The surface covered by this nanobody belonged to an antibiotic biosynthesis monooxygenase from Epibacterium ulvae. It took in a helical stretch, the loop that followed it, and some neighboring strand residues, so the binder faced a mix of charged, polar and hydrophobic side chains.

Here is the target sequence, which may be one domain of the protein: MTSAPDIRIFLTGYIDIPETLYATVMAALPTHVALTRAERGCLTFEVSEDNAVSGRLRVFEIFKDQTAFDAHQLRTQQSQWYQITREIPRHFQTAVGHPPETR

And here is the starting nanobody, 114 residues long: QVQLVESGGGLVQVGGSLRLSCVVSGSSFSLNPIGWYRQAPGKRREMVADILATGTTNYAGSVKGRFTISRDNAKKTSYLQMNNVKPEDTGVYYCRLDFPNNYWGQGTQVTVSS

Computed backbone of the complex, before any changes:
Amino acid sequence: MTSAPDIRIFLTGYIDIPETLYATVMAALPTHVALTRAERGCLTFEVSEDNAVSGRLRVFEIFKDQTAFDAHQLRTQQSQWYQITREIPRHFQTAVGHPPETR
Amino acid sequence: QVQLVESGGGLVQVGGSLRLSCVVSGSSFSLNPIGWYRQAPGKRREMVADILATGTTNYAGSVKGRFTISRDNAKKTSYLQMNNVKPEDTGVYYCRLDFPNNYWGQGTQVTVSS
Repeated sequence: MTSAPDIRIFLTGYIDIPETLYATVMAALPTHVALTRAERGCLTFEVSEDNAVSGRLRVFEIFKDQTAFDAHQLRTQQSQWYQITREIPRHFQTAVGHPPETR
Repeated sequence: QVQLVESGGGLVQVGGSLRLSCVVSGSSFSLNPIGWYRQAPGKRREMVADILATGTTNYAGSVKGRFTISRDNAKKTSYLQMNNVKPEDTGVYYCRLDFPNNYWGQGTQVTVSS
């Protein structure tokens, strides 16, 4: 007997916000979170400031499948969030069916 | 794994033209912004141009009217057409694919000679 495969897309990681962009990024964050959580296939979207590393935002995301994740990426690149954060390096990992392993 | 390979660099005379290519593998490509950056010796890497999945383009002021970015989704390739090149265009040119991370190529050297 086999169970159906888990096709959810998991993303974890962080960005380190430069001090010059901190206020701008933090002002845009609530809208980005609200719009992402409103997307049809978004199951989890959590963003929090790291307790130990100043300026670091940690991200944990779950989408129901690849189609939902792709739709999220398309909406994001058309948003003001992308324009504000486009030059901030992203340190993300993705996995299917389980959270990525931390390195 | 997402891989990006730039090509088309080389020596070009002031006022001349050169076309750079960036071939992407390991990604659907058509859903991702792709951009070109350059780095001159001793300077920071700077954005030159990008093109979104929608086809919207953006250019650095120093290259507007001289450079054109394009993409061919069937070939998973971005092109940077460099016209009327100037000495300040000398540097290593990198392509970058966005989402979920930033993915970079190894670069191709462009040298503008007088």

I number each chain sequentially, without an antibody numbering scheme. The structures were all predicted, and every statement about binding was inferred from them, with nothing measured.

At the start, the binder's CDR1 and CDR2 lay against the target's helical residues, including L74, Q77, Q78 and Y82. Binder D50, Y37 and R96 met the charged target pair R86 and E87, and the tip of CDR3 reached the strand carrying target F92 and T94. A script chose the mutations, applying them to the best design so far, which I'll call the current lead.

The first design was P33->E in CDR1, where the proline had rested against target Q77 and Y82. By the model, it was less likely to bind than the start. The glutamate made a hydrogen bond to Y82 and a salt bridge to R86, but left Q77, and binder R96 lost its salt bridge to target E87. The new polar contacts apparently did not pay for what was disturbed.

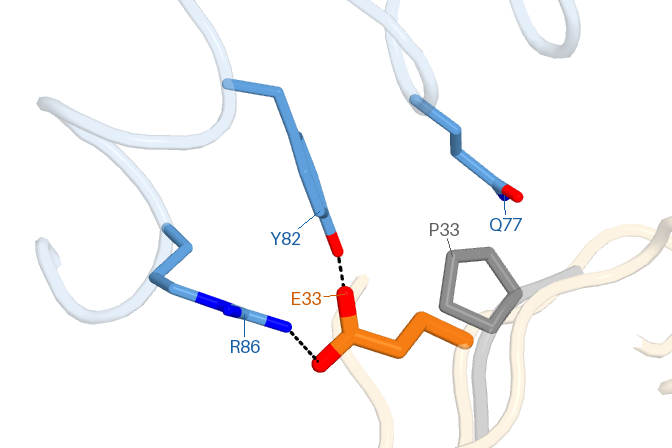
P33->E beside target Q77, Y82 and R86, with the old side chain in gray, the new one in orange and target residues in blue. In every panel, a dashed line is a polar contact in that particular model; the description keeps to bonds found in a majority of the models.

Next came P100->F in CDR3, replacing a proline that had leaned on target T94. The model judged this design far less likely to bind. It found no reliable placement for the binder, so there were no new contacts to read. Proline restricts the backbone, and the loop may have needed that shape or lacked room for a phenyl ring.

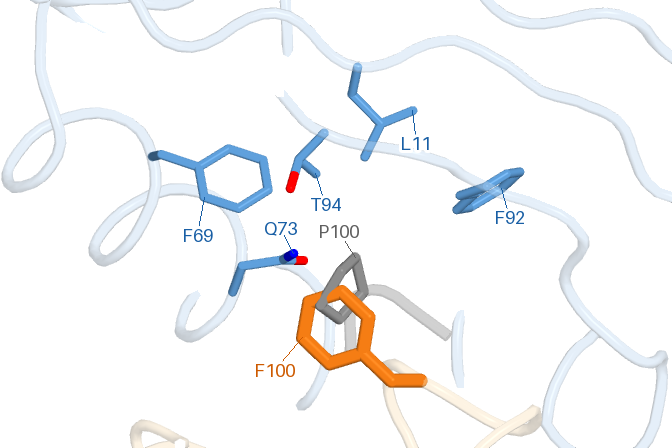
P100->F, laid onto the earlier design's pose, near target L11, F69, Q73, F92 and T94.

In CDR2, L52->W changed a leucine that had only grazed target Q77 and Y82. The predicted likelihood of binding dropped sharply, and again the pose was uncertain. A light contact need not mean spare room, and tryptophan was plausibly too bulky here.

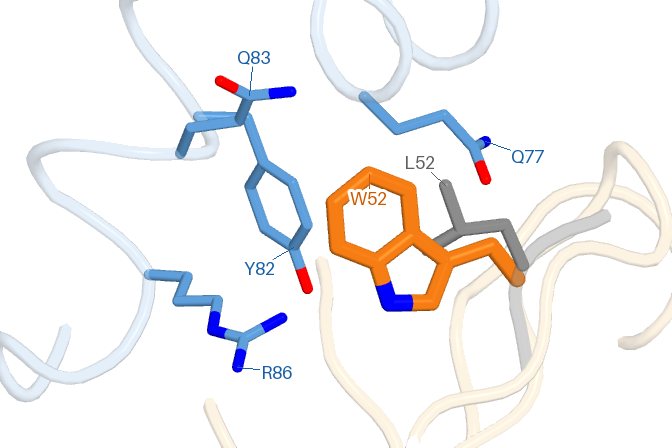
L52->W with target Q77, Y82, Q83 and R86.

D50->E/F99->Y changed two residues together. Binder D50 had formed a salt bridge with target R86, and F99 had sat against Q73, T76, Q77 and Y82. The pair came out less likely to bind in the model. E50 kept the bridge and added a hydrogen bond to Y82, while Y99 gave up Q77 and Y82 and reached R90. Binder P100 also shifted from target T94 to L11. The longer acid or the added hydroxyl could have been responsible, and I can't separate them.

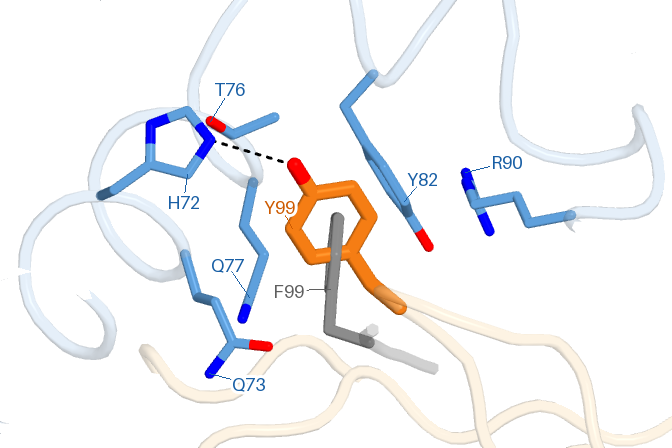
F99->Y among target H72, Q73, T76, Q77, Y82 and R90.

With L52->Y, we returned to the leucine at the edge of target Q77 and Y82. This made binding less likely, by the model. The tyrosine lay against Y82 and hydrogen-bonded to Q83 and R86, but binder A53 lost its backbone hydrogen bond to Q77, and T54 came away from Q78. Taken with the tryptophan, this suggested that a large ring pushes the neighboring part of CDR2 off the helix.

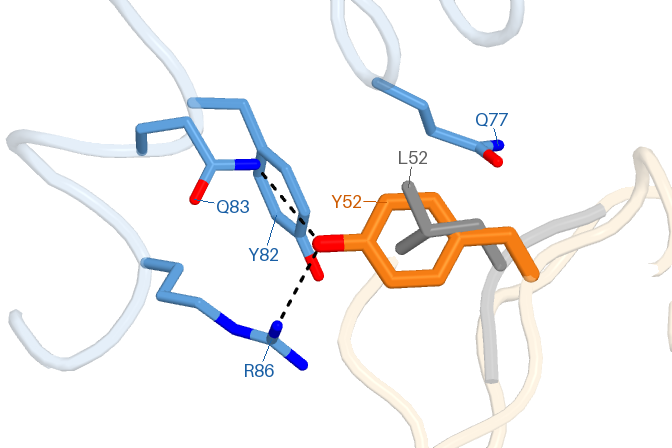
L52->Y with target Q77, Y82, Q83 and R86.

N101->D altered a CDR3 asparagine that had touched target F92 and hydrogen-bonded to its backbone. The model rated the design about as likely to bind as the start, which remained the current lead. Aspartate lacks the amide's hydrogen-bond donor, and it only brushed R90, H91 and F92. The R96 salt bridge to target E87 went too, while binder F99 gained L11, F69 and F92. Gains and losses may have roughly canceled.

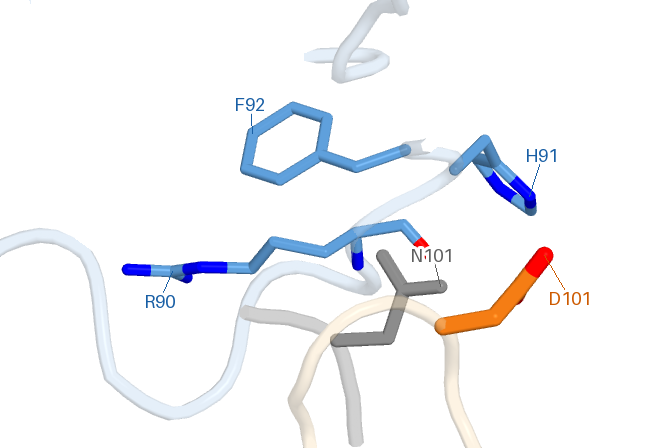
N101->D next to target R90, H91 and F92.

Then came S28->N, at a CDR1 serine with no lasting contact with the target. This design was more likely to bind, by the model, and became the current lead. The asparagine made no lasting contact either, so the interface did not explain the gain. An effect on the shape of CDR1 is only a guess.

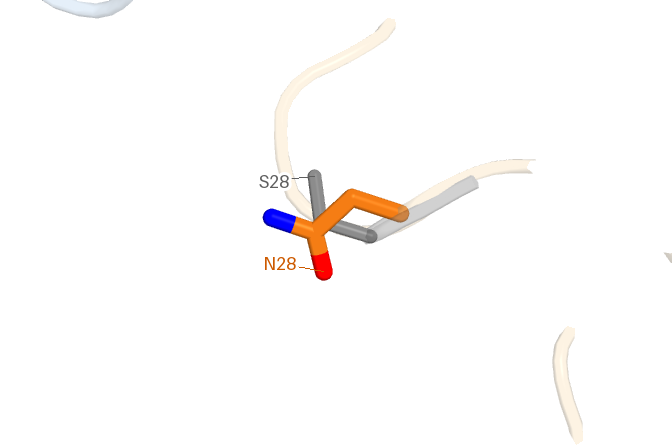
S28->N, with no target residue close enough to be drawn.

On that background, R96->Q/P100->A replaced two CDR3 residues. R96 had bridged to target E87 and hydrogen-bonded to the backbone of R86, though close to that residue's positive charge, and P100 had touched T94. Binding became far less likely in the prediction, and no dependable pose emerged. The design had lost both a charge and a backbone constraint, and either could have mattered.

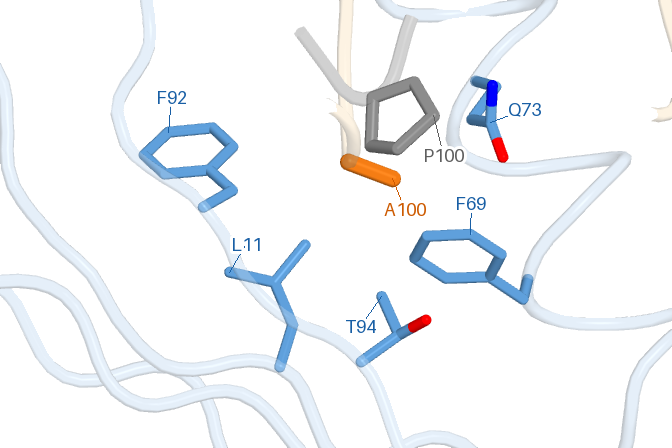
P100->A near target L11, F69, Q73, F92 and T94.

N32->L changed another CDR1 residue that had made no stable contact with the target. The model found it less likely to bind than the current lead. The leucine just reached target Q73 and Q77, and those faint contacts offered no clear reason for the decline.

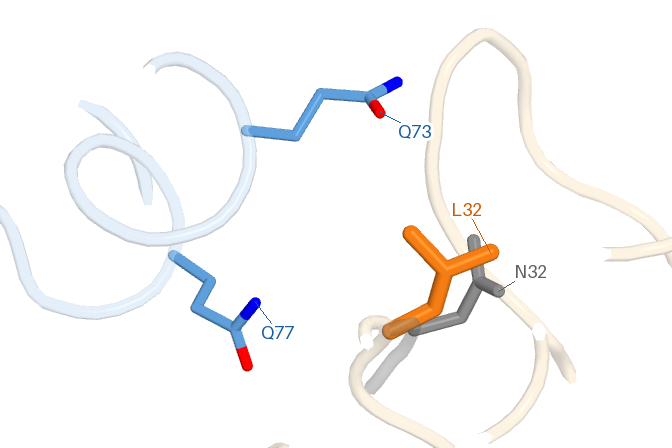
N32->L beside target Q73 and Q77.

D98->R reversed the charge of a CDR3 residue that had lain against target Y82 and hydrogen-bonded to it. The result was a design less likely to bind, by the model. The arginine kept a hydrogen bond to Y82, bridged to E87 and bonded to the backbone of R86, a bond that binder R96 now lost. It also sat near the positive charge of R86. It seemed largely to take over a neighbor's job, and to inherit the repulsion that came with it.

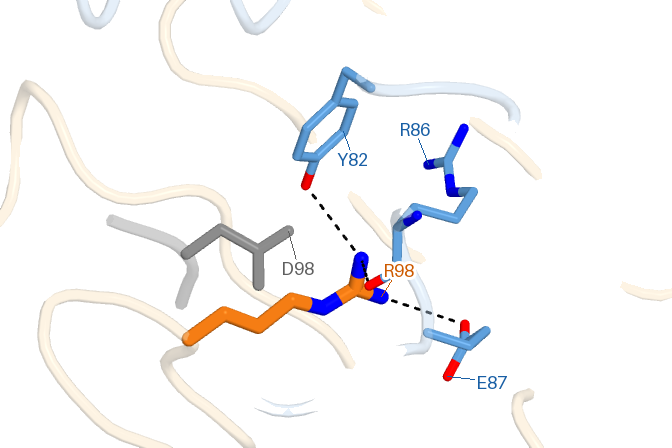
D98->R with target Y82, R86 and E87.

D98->N/N102->Q changed that same aspartate on target Y82, along with a CDR3 asparagine that had skimmed target R86, I88, P89 and R90. By the model, the pair was more likely to bind, and it joined S28->N in the current lead. N98 left Y82 and hydrogen-bonded to the backbone of I88 and R90, and both new residues settled against P89. Binder L52 closed onto Q77 and Y82, while F99 gained L11 and let go of T76 and Q77. An amide can donate hydrogen bonds to backbone carbonyls as aspartate cannot, which may have helped, but neither mutation was tested alone.

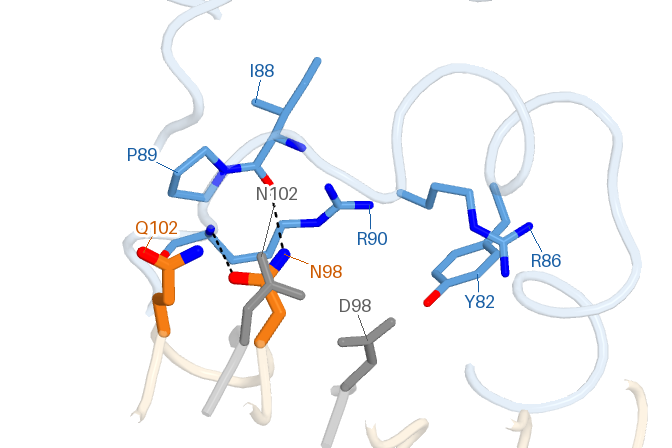
D98->N/N102->Q with target Y82, R86, I88, P89 and R90.

Back in CDR1, L31->R replaced a leucine that had rested on target D70 and L74, with its backbone bonded to Q77. The model made this design far less likely to bind. The arginine kept the backbone bond and formed a salt bridge with D70, but lost L74. Over in CDR3, N98 lost its hold on target I88, P89 and R90. An exposed salt bridge was probably a poor trade for hydrophobic contact that helped seat the whole binder.

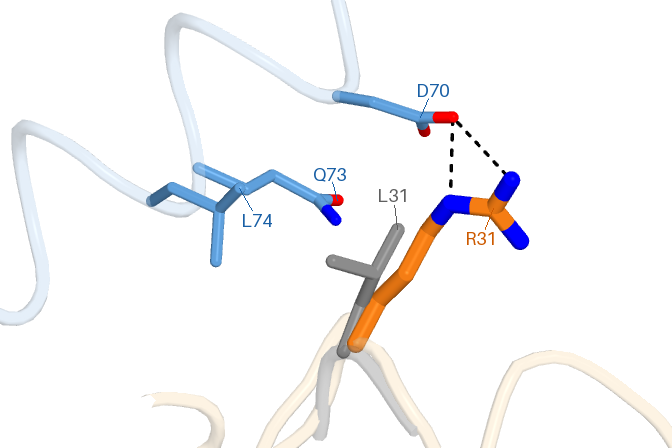
L31->R near target D70, Q73 and L74.

R96->I changed an arginine that, in the current lead, only lightly touched target R86 and E87. Predicted binding became much less likely. The isoleucine made no persistent contact, binder Y37 lost its hydrogen bond to E87, N98 left P89, and F99 slid from L11 back toward the helix. The arginine may have been organizing its neighbors and complementing E87 more than its direct contacts suggested.

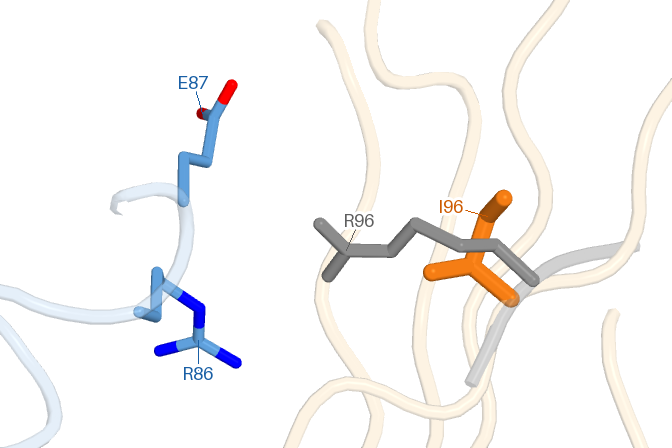
R96->I with target R86 and E87.

N32->L then came up again, now alongside N98 and Q102, with the original asparagine still making no stable contact. This time the design was more likely to bind, by the model, and it became the current lead. As before, the leucine merely grazed target Q73 and Q77, so the contacts did not explain the reversal. Its value may have depended on the altered CDR3, or partly reflected variation between predictions.

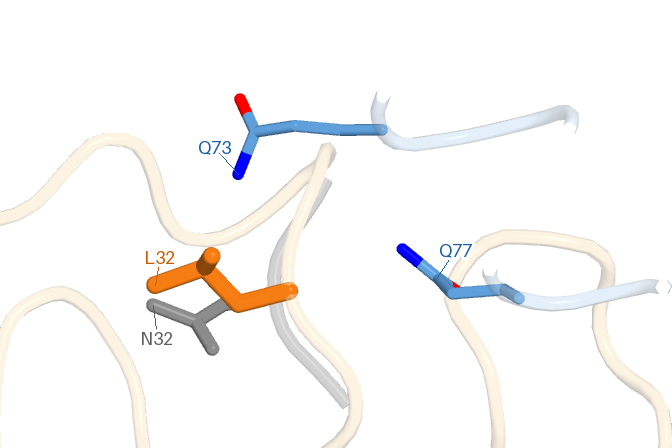
N32->L, in the design carrying N98 and Q102, beside target Q73 and Q77.

Next door, P33->L replaced the proline lying against target Q77 and Y82. The modelled chance of binding fell. Leucine touched the same residues, but binder L52 shifted from Y82 to Q78. Since glutamate had also fared worse here, proline's compact, rigid ring was probably what suited the site.

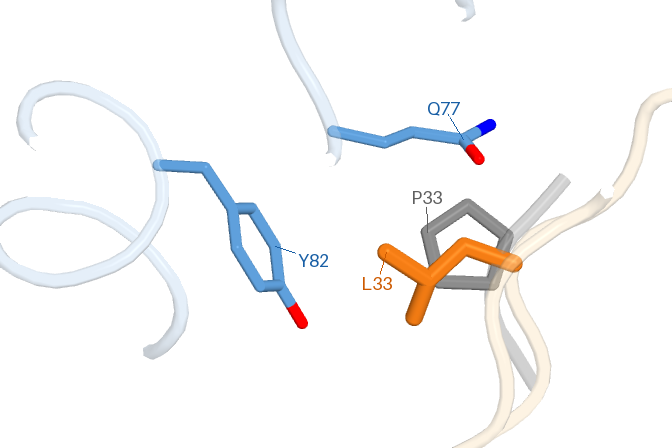
P33->L against target Q77 and Y82.

N58->Y changed a CDR2 asparagine that had only just reached target R86. The model saw it as neither more nor less likely to bind to any clear degree, and it was not kept. The tyrosine lay against Q83 and R86 and hydrogen-bonded to Q83, and binder D50 gained a bond to Y82. But Y37 lost its hydrogen bond to E87 and T54 left Q78, so the design seemed to exchange one set of contacts for another.

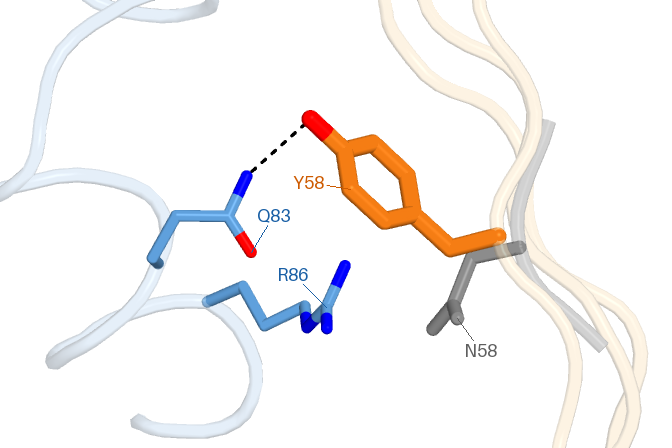
N58->Y with target Q83 and R86.

That left S28->N/N32->L/D98->N/N102->Q as the best design overall. By the model it was far more likely to bind than the start, and its interface was predicted with confidence.

Here is its sequence: QVQLVESGGGLVQVGGSLRLSCVVSGSNFSLLPIGWYRQAPGKRREMVADILATGTTNYAGSVKGRFTISRDNAKKTSYLQMNNVKPEDTGVYYCRLNFPNQYWGQGTQVTVSS

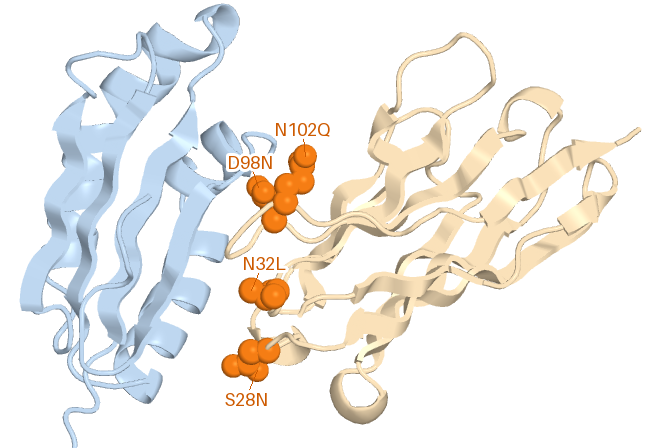
The whole final complex, with the target in pale blue, the binder in pale orange and the side chains that differ from the start as orange spheres.

So what did this target want? Along its helical face, the predictions favored compact, nonpolar binder side chains: L31 on target L74, and P33 and L52 on Q77 and Y82, with the backbone of A53 bonded to Q77 and T54 against Q78. At the charged pair, they favored keeping binder D50 opposite R86, and R96 and Y37 opposite E87. Along the target's I88 to R90 loop, they favored the neutral amides N98 and Q102, taken as a pair. At the tip of CDR3, the favored design had F99 against target L11, F69, Q73 and F92, with P100 and N101 bonded to the backbone of F92, although aspartate at 101 was tolerated. N28 and L32 were preferred for unclear reasons, the leucine only once CDR3 had changed.

The predictions argued against large aromatics at binder position 52, arginine at 31 or 98, and giving up R96 or the prolines at 33 and 100. Above all, they did not reward a new salt bridge or hydrogen bond that came at the expense of contacts already holding the binder in place.